# Reading a minibinder interface, mutation by mutation

The starting design is a 68-residue minibinder that lays two helices against a colanic acid biosynthesis acyltransferase from Bacteroidales.

Target sequence: MSIKHFFEVYYPKRMWRKLWLGLAGFPMLPQHRAKLLKMGGVNIRGRVLIYGGVGVDTVAPDKIFIGNNVAITAGTKILTHYLDPSVKGRMFRIGEVHIEDDVFIGVNVCICNSVKIGKGAIVGAGSVVTKDIPPYQVWAGNPARYIKDREH

Starting binder: MSPAEQRKEDFTGQYHLMLAFLRELVAAFRELEPDSEPGREVLEGIRVVAPVVTDLKKEIIALAKALQ

The predicted pose of the binder on its target:
């Protein structure tokens, strides 16, 4: 299917964005993947590295905000919509995820709540982030919690 | 095959994928009204993808030189 035919048949900006999100799933350099995710609707400021296997929510990519000089390493999942099992019925919440400047996210992290990860924070590999992380702190675990301060 | 030769092969595949996509974007842009929303979106796609293709070509050239 040609891109011209795509616009003649599938014009909605949502489907155009999904094309870019899909392309970002192929093997590529992490700085290139970040550029493609930005075309897919993720809010990215400046230089970002997004490694392979990183899952970005295709329902609400525009609820993800990533600052400058951020690295999100392999296998990490960023969720912006959540099913609340404590509420009757299948009710979704949609929330924003903010990853501020100079943040490093370890491999296989799950960001599974609307959170702000503060400037210069480090999230340890395998962590589950459910709460905001203050600037220049190292957090890890499931659920992630404070480990130590970073020198900055 | 050495790790450097494998990395060069991988970048070559990525280069051809991104170049093919760039060519499709350019072909589509030629058929679209430049001032239309589709025309602007495709042009922005070209602006993003073209440097990606250039970066990959530079990486492949550097690896080819290192393997000599």
């Amino acid at each position: 299917m040609s891109i011209k035919h795509f616009f003649e048949v599938y014009y909605p900006k949502r489907m155009w964005r999904k094309l870019w999100l899909g392309l970002a799933g192929f093997p590529m350099l992490p700085q290139h993947r970040a550029k493609l995710l930005k075309m897919g609707g993720v809010n990215i400021r400046g230089r970002v590295l997004i490694y392979g296997g990183v899952g970005v929510d295709t329902v609400a990519p525009d609820k993800i905000f990533i600052g400058n000089n951020v690295a999100i390493t392999a296998g990490t999942k960023i969720l912006t919509h959540y099913l609340d099992p404590s509420v009757k019925g299948r009710m979704f919440r949609i929330g924003e995820v903010h990853i501020e400047d100079d943040v490093f996210i370890g491999v296989n992290v799950c960001i599974c709540n609307s959170v702000k990860i503060g400037k210069g924070a480090i999230v340890g590999a395998g962590s589950v982030v459910t709460k905001d992380i203050p600037p220049y702190q190292v957090w890890a675990g499931n659920p992630a919690r404070y480990i130590k301060d970073r020198e900055h | 095959m050495s790790p450097a030769e494998q990395r060069k092969e991988d970048f070559t595949g990525q280069y051809h994928l991104m170049l093919a996509f760039l060519r499709e974007l350019v072909a589509a842009f030629r058929e679209l009204e430049p001032d239309s929303e589709p025309g602007r979106e495709v042009l922005e796609g070209i602006r993003v993808v073209a440097p990606v293709v250039t970066d990959l070509k530079k990486e492949i050239i550097a690896l080819a030189k290192a393997l000599q």

On binder helix 1, F11, Q14 and L17 meet the target loop from F26 to L29, while F21 sits against target I3, L19, W20 and L23. Helix 2 runs from target F7 and Y11, past W16 and M39, to H32. Below, target residues are labelled as such, and all others belong to the binder.

All structures and outcomes here are computed from predicted interfaces rather than measured. Each step mutates the baseline, the best design so far, and is compared with it.

## 1. E37L

E37, on helix 2, rests against target Y11. With leucine here, binding is predicted to be compromised. L37 still touches target Y11, and Q14 gains a hydrogen bond to the backbone of target P27, so the contacts do not explain the loss.

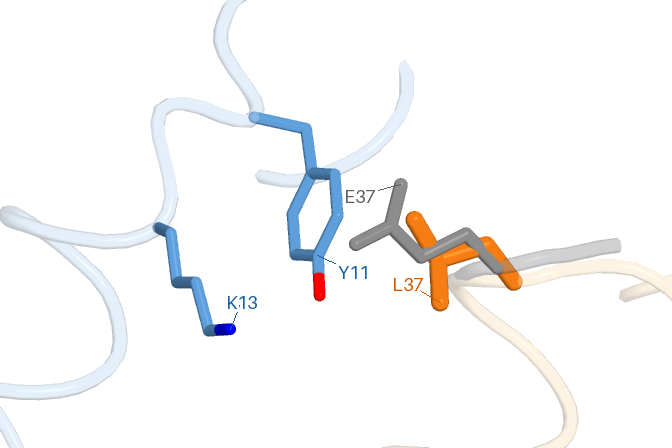
E37L beside target Y11 and K13, with the old side chain gray, the new one orange and target residues blue. Only one of the repeated predictions is pictured each time, with dashes for its possible hydrogen bonds; only those that persist from model to model count as bonds in the text.

## 2. P51I+V52S

On helix 2, P51 grazes target K35 and V52 lies against target H32. The predicted outcome is a large loss of affinity. The variant cannot be placed reliably on the target. Serine may give up useful nonpolar contact, or replacing proline may reshape the helix.

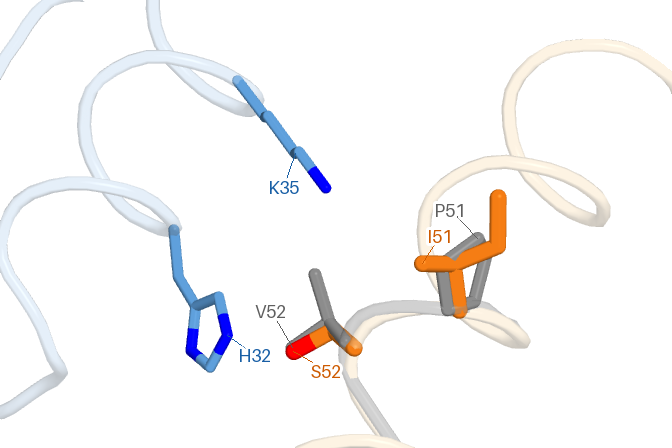
P51I+V52S laid onto the baseline pose, with target H32 and K35.

## 3. E41F+G45I

E41 forms a salt bridge with target K13 and both leans on and hydrogen-bonds to target W16. G45, a turn along helix 2, brushes target W20 and M39. Should both change, recognition is expected to deteriorate sharply. No dependable pose emerges. Phenylalanine cannot make glutamate's polar bonds, and isoleucine may crowd the space over glycine.

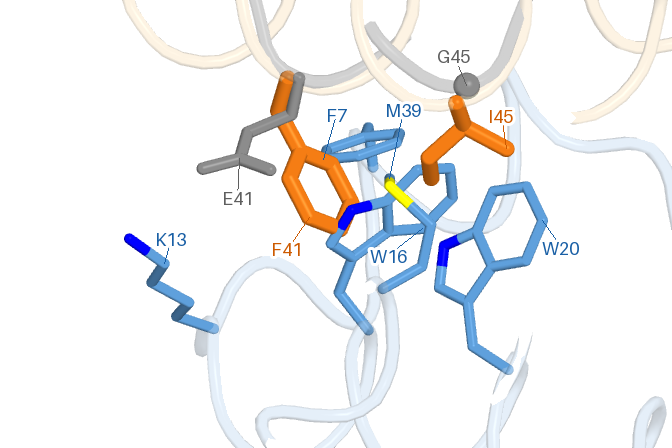
E41F+G45I overlaid on the baseline pose, with target K13, W16, W20 and M39.

## 4. E37I

Isoleucine now replaces the glutamate beside target Y11. The modelled binder is likely on par with the baseline, which stays. I37 has no steady target contact, F21 and E24 lose target I3, and A28 loses target K4. These contacts may therefore contribute little.

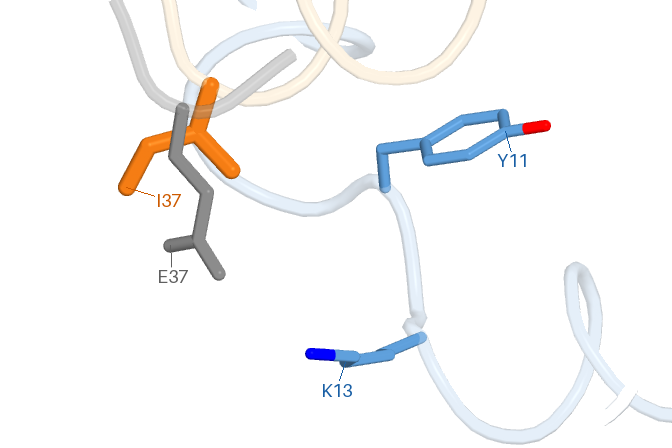
E37I with target Y11 and K13.

## 5. V52H+L56Q

V52 and L56, a turn apart on helix 2, both touch target H32. If both become polar, predicted binding is severely compromised. The binder finds no convincing placement. The target's histidine ring may prefer a nonpolar neighbour, though the two effects cannot be separated.

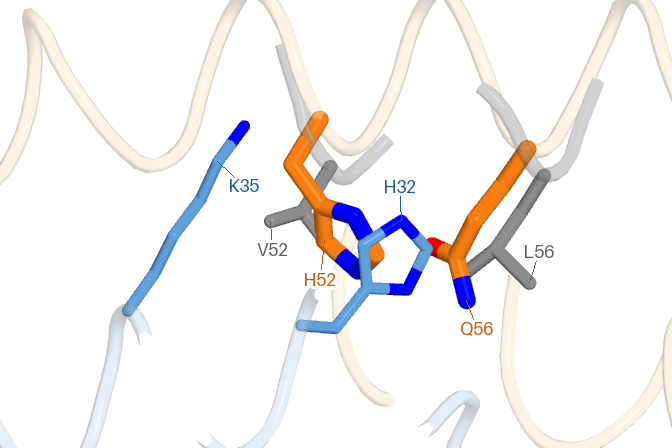
V52H+L56Q laid onto the baseline pose, near target H32 and K35.

## 6. L25K+P38S

L25 on helix 1 meets target I3, and P38 on helix 2 sits against target F7 and Y11. The prediction is a large drop in affinity. The bound arrangement becomes uncertain, plausibly because a charge and a hydroxyl are poor partners for this hydrophobic surface.

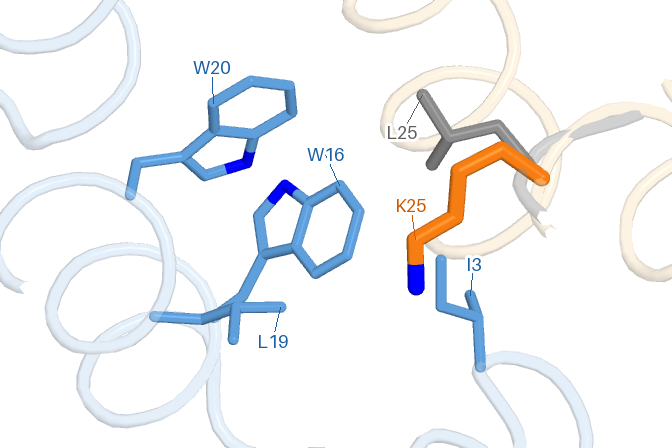
L25K overlaid on the baseline pose, with target I3, W16, L19 and W20.

## 7. E31A

E31, late in helix 1, lies against target K4. Should it shrink to alanine, recognition is expected to continue about unaltered, so the baseline stays. A31 still touches target K4, suggesting that the negative charge adds little despite the nearby lysine.

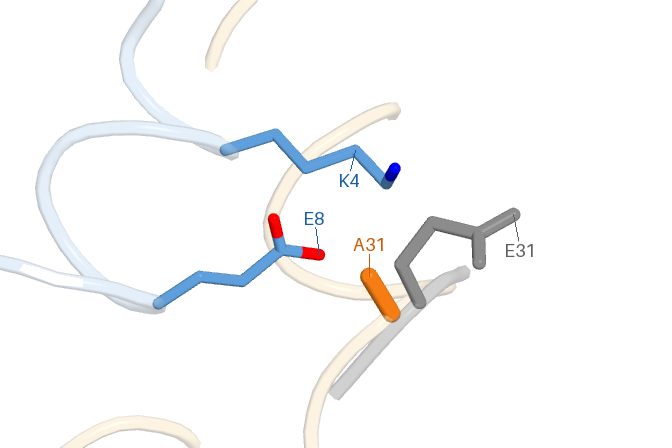
E31A with target K4 and E8.

## 8. E31Y

The same neighbour of target K4 now becomes a large aromatic. This variant is computed to bind about as well as the baseline and is not kept. Y31 retains the contact, Q14 hydrogen-bonds to the backbone of target P27, and L25 reaches target W16. Position 31 appears tolerant of size, and added contacts need not bring a benefit.

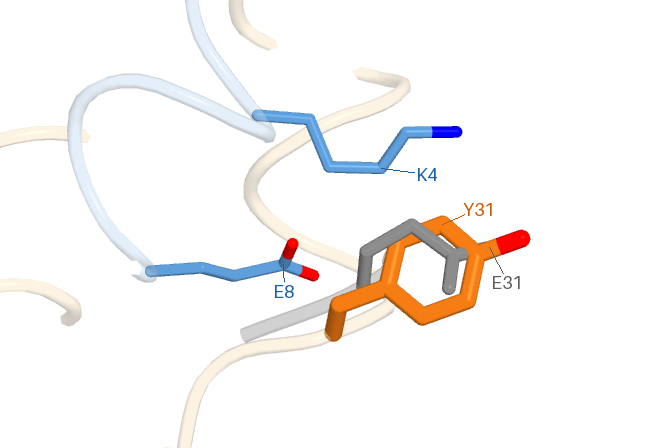
E31Y with target K4 and E8.

## 9. F11Y+M18Y

On helix 1, F11 rests on target L29, while M18 only skims target L23. With tyrosine at both, modelled binding is badly compromised. Binder Y11 keeps target L29, Y18 lightly brushes target L23, P27, M28 and L36, and E24 loses target I3. One possible cost is a hydroxyl left without a partner in nonpolar surroundings.

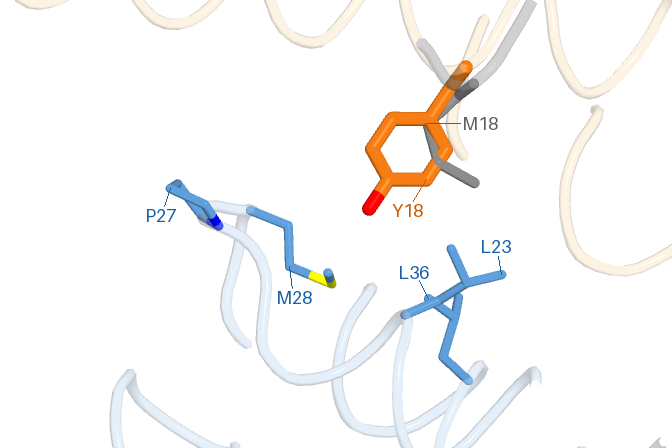
M18Y among target L23, P27, M28 and L36.

## 10. L17I+F21E

In the middle of helix 1, L17 contacts target F26, and F21 nestles among target I3, L19, W20 and L23. The computed result is a steep loss of affinity, with no reliable pose. Putting a charge into that hydrophobic patch is the likelier cause, although L17I may contribute.

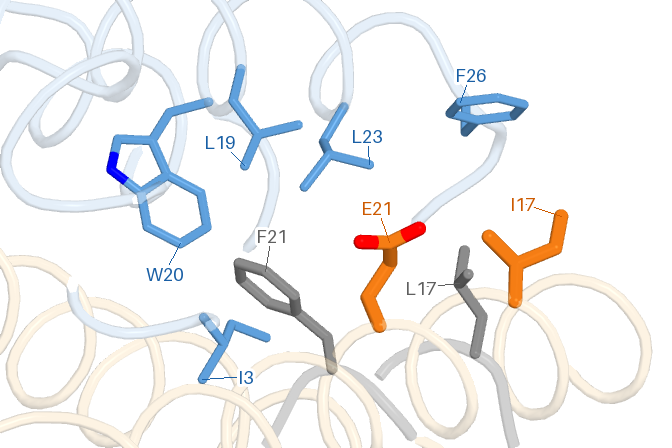
L17I+F21E laid onto the baseline pose, with target I3, L19, W20, L23 and F26.

## 11. P38F+E44F

P38 touches target F7 and Y11, and E44, further along helix 2, touches target M39. Should both become phenylalanine, recognition is predicted to deteriorate greatly. F44 keeps target M39, but F38 has no stable partner. L25 trades target I3 for target W16, A28 loses target I3, and E37 loses target Y11. The added bulk may shift this end of the interface.

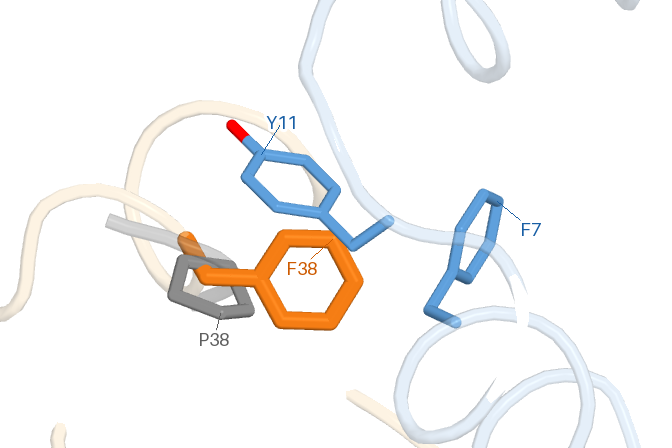
P38F with target F7 and Y11.

## 12. E44K

This mutation reverses the charge of the residue lying on target M39. The binder is predicted to be tighter than the baseline, and E44K is carried forward. K44 still lies on target M39, which lysine's long hydrocarbon stem may suit. No new salt bridge appears, however, and the contacts alone do not account for the gain.

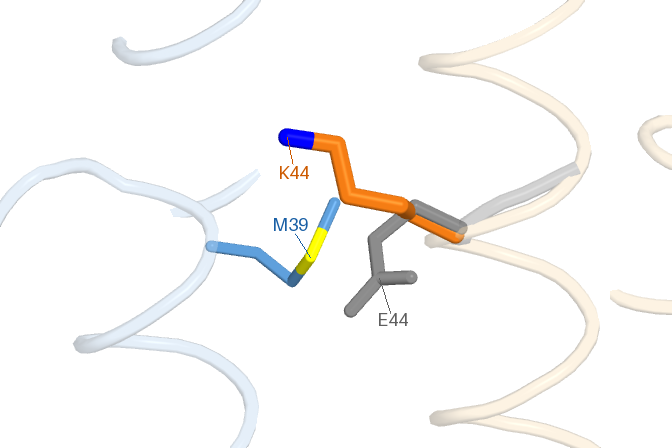
E44K beside target M39.

## 13. P38W+E41W

In the new baseline, P38 meets target F7 and Y11, while E41 touches and hydrogen-bonds to target W16. If both become tryptophan, binding is expected to suffer. W38 contacts target E8, Y11 and W16, and W41 contacts target K13 and W16. The new packing apparently fails to repay the lost hydrogen bond or the loss of proline's compact fit.

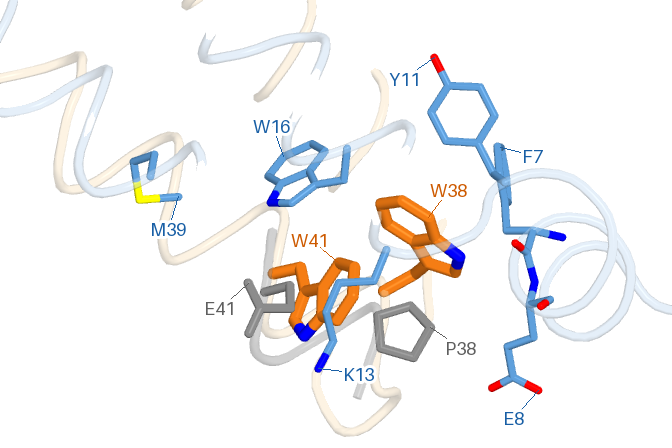
P38W+E41W with target F7, E8, Y11, K13 and W16.

## 14. E41I+L56F

E41 holds its hydrogen bond to target W16, and L56 adjoins target H32. The predicted outcome is much lower affinity. I41 touches target W16 without the bond, F56 turns to target M28, Q14 loses that methionine, and D55 settles against target H32. Every replacement of E41 fares poorly, which suggests that its polar end matters, but each comes with a second mutation.

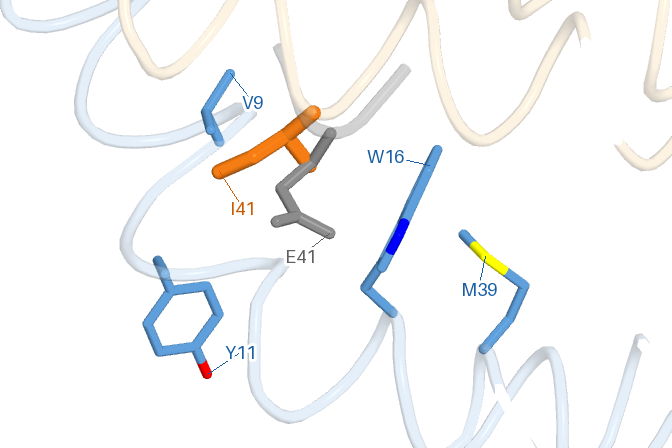
E41I with target V9, Y11, W16 and M39.

## 15. M18L+V52T

In this baseline M18 rests against target L23, and V52 against target H32. Should both change, modelled recognition deteriorates. L18 makes no steady contact, T52 keeps target H32, and L56 loses it. D10 gains target P27, and F11 gains target P27 and M28. Leucine's shorter reach or threonine's polarity may outweigh those additions.

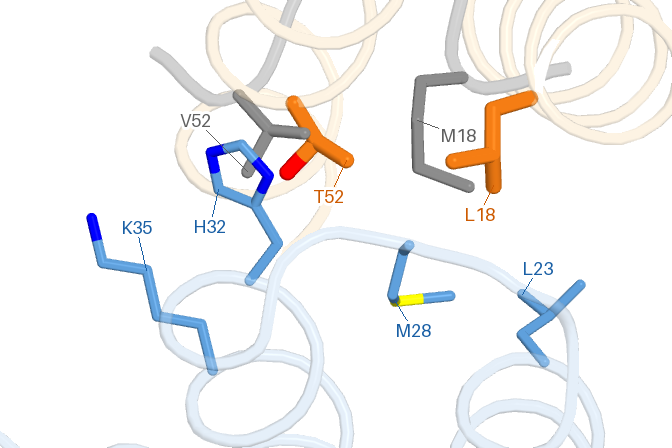
M18L+V52T with target L23, M28, H32 and K35.

## 16. M18F

Here the methionine against target L23 changes alone. The binder is computed to be looser than the baseline. F18 contacts target M28 and L36 instead, Q14 loses target M28, and target H32 gains packing from D55 while losing L56. A flexible methionine may fit against target L23 in a way that rings and branched chains cannot.

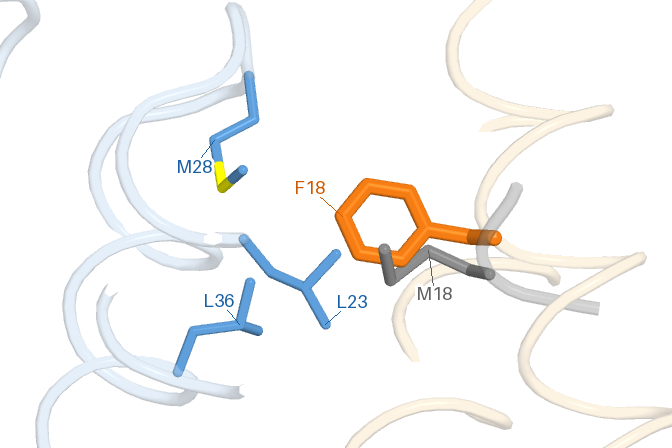
M18F with target L23, M28 and L36.

## 17. Q14S+E31R

On helix 1, Q14 lies against target P27 and M28, and E31 against target K4. With both mutations, predicted binding is greatly improved, and the pair is kept. S14 hydrogen-bonds to the backbone of target P27, while R31 only grazes target K4. D10 gains target P27 and F11 gains target P27 and M28, although M18 loses target L23 and L56 loses target H32.

A smaller residue may let helix 1 settle closer to the target loop. The earlier tolerance at position 31 points toward Q14S, but neither mutation is tested alone.

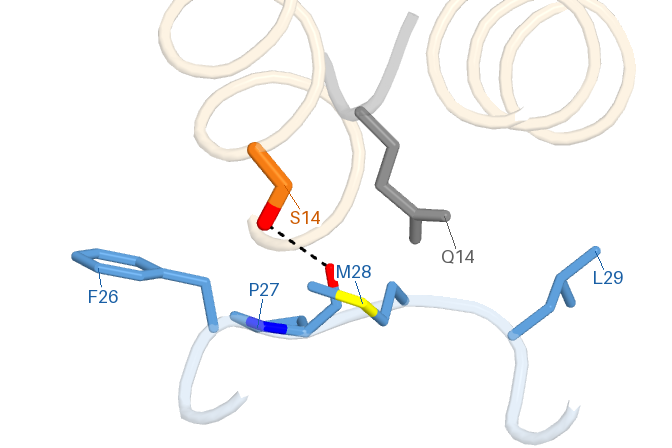
Q14S beside target F26, P27, M28 and L29.

## What this target wants from a binder

The best design is Q14S+E31R+E44K. It is predicted to bind far better than the start, with a confidently modelled interface.

Final binder: MSPAEQRKEDFTGSYHLMLAFLRELVAAFRRLEPDSEPGREVLKGIRVVAPVVTDLKKEIIALAKALQ

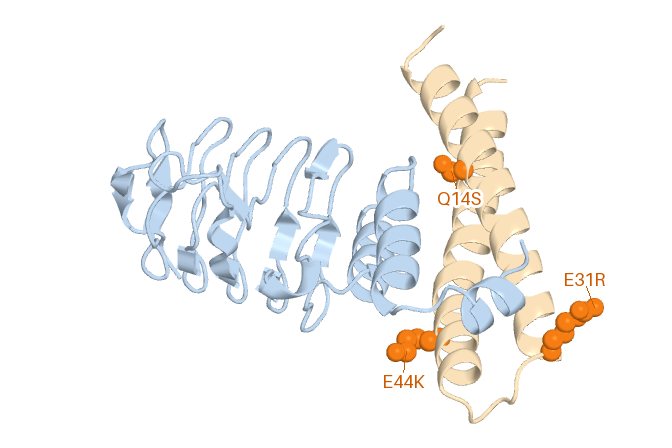
The whole final complex, with the target pale blue, the binder pale orange and side chains that differ from the start as orange spheres.

The predictions favor a hydrophobic centre. Aromatic F21 covers target L19, W20 and L23, flanked by L17 on target L23 and F26 and by L25 on target W16. Helix 2 supplies compact valines: V42 on target F7, V48 on target K35 and M39, V49 on target W20, and V52 on target H32.

Around that centre, they favor F11 along the target loop, lysine at 44 against target M39, and well-placed hydrogen bonds: small S14 to the backbone of target P27, E41 to target W16, and D55 to target H32. Position 31 accepts varied side chains, while methionine remains the best of those tried at 18.

They disfavor leucine at 37 and phenylalanine at 18. On the less direct evidence of paired mutations, they also argue against charged or polar residues at 21, 25 and 52, bulk at 38 and 45, and hydrophobic replacements for E41.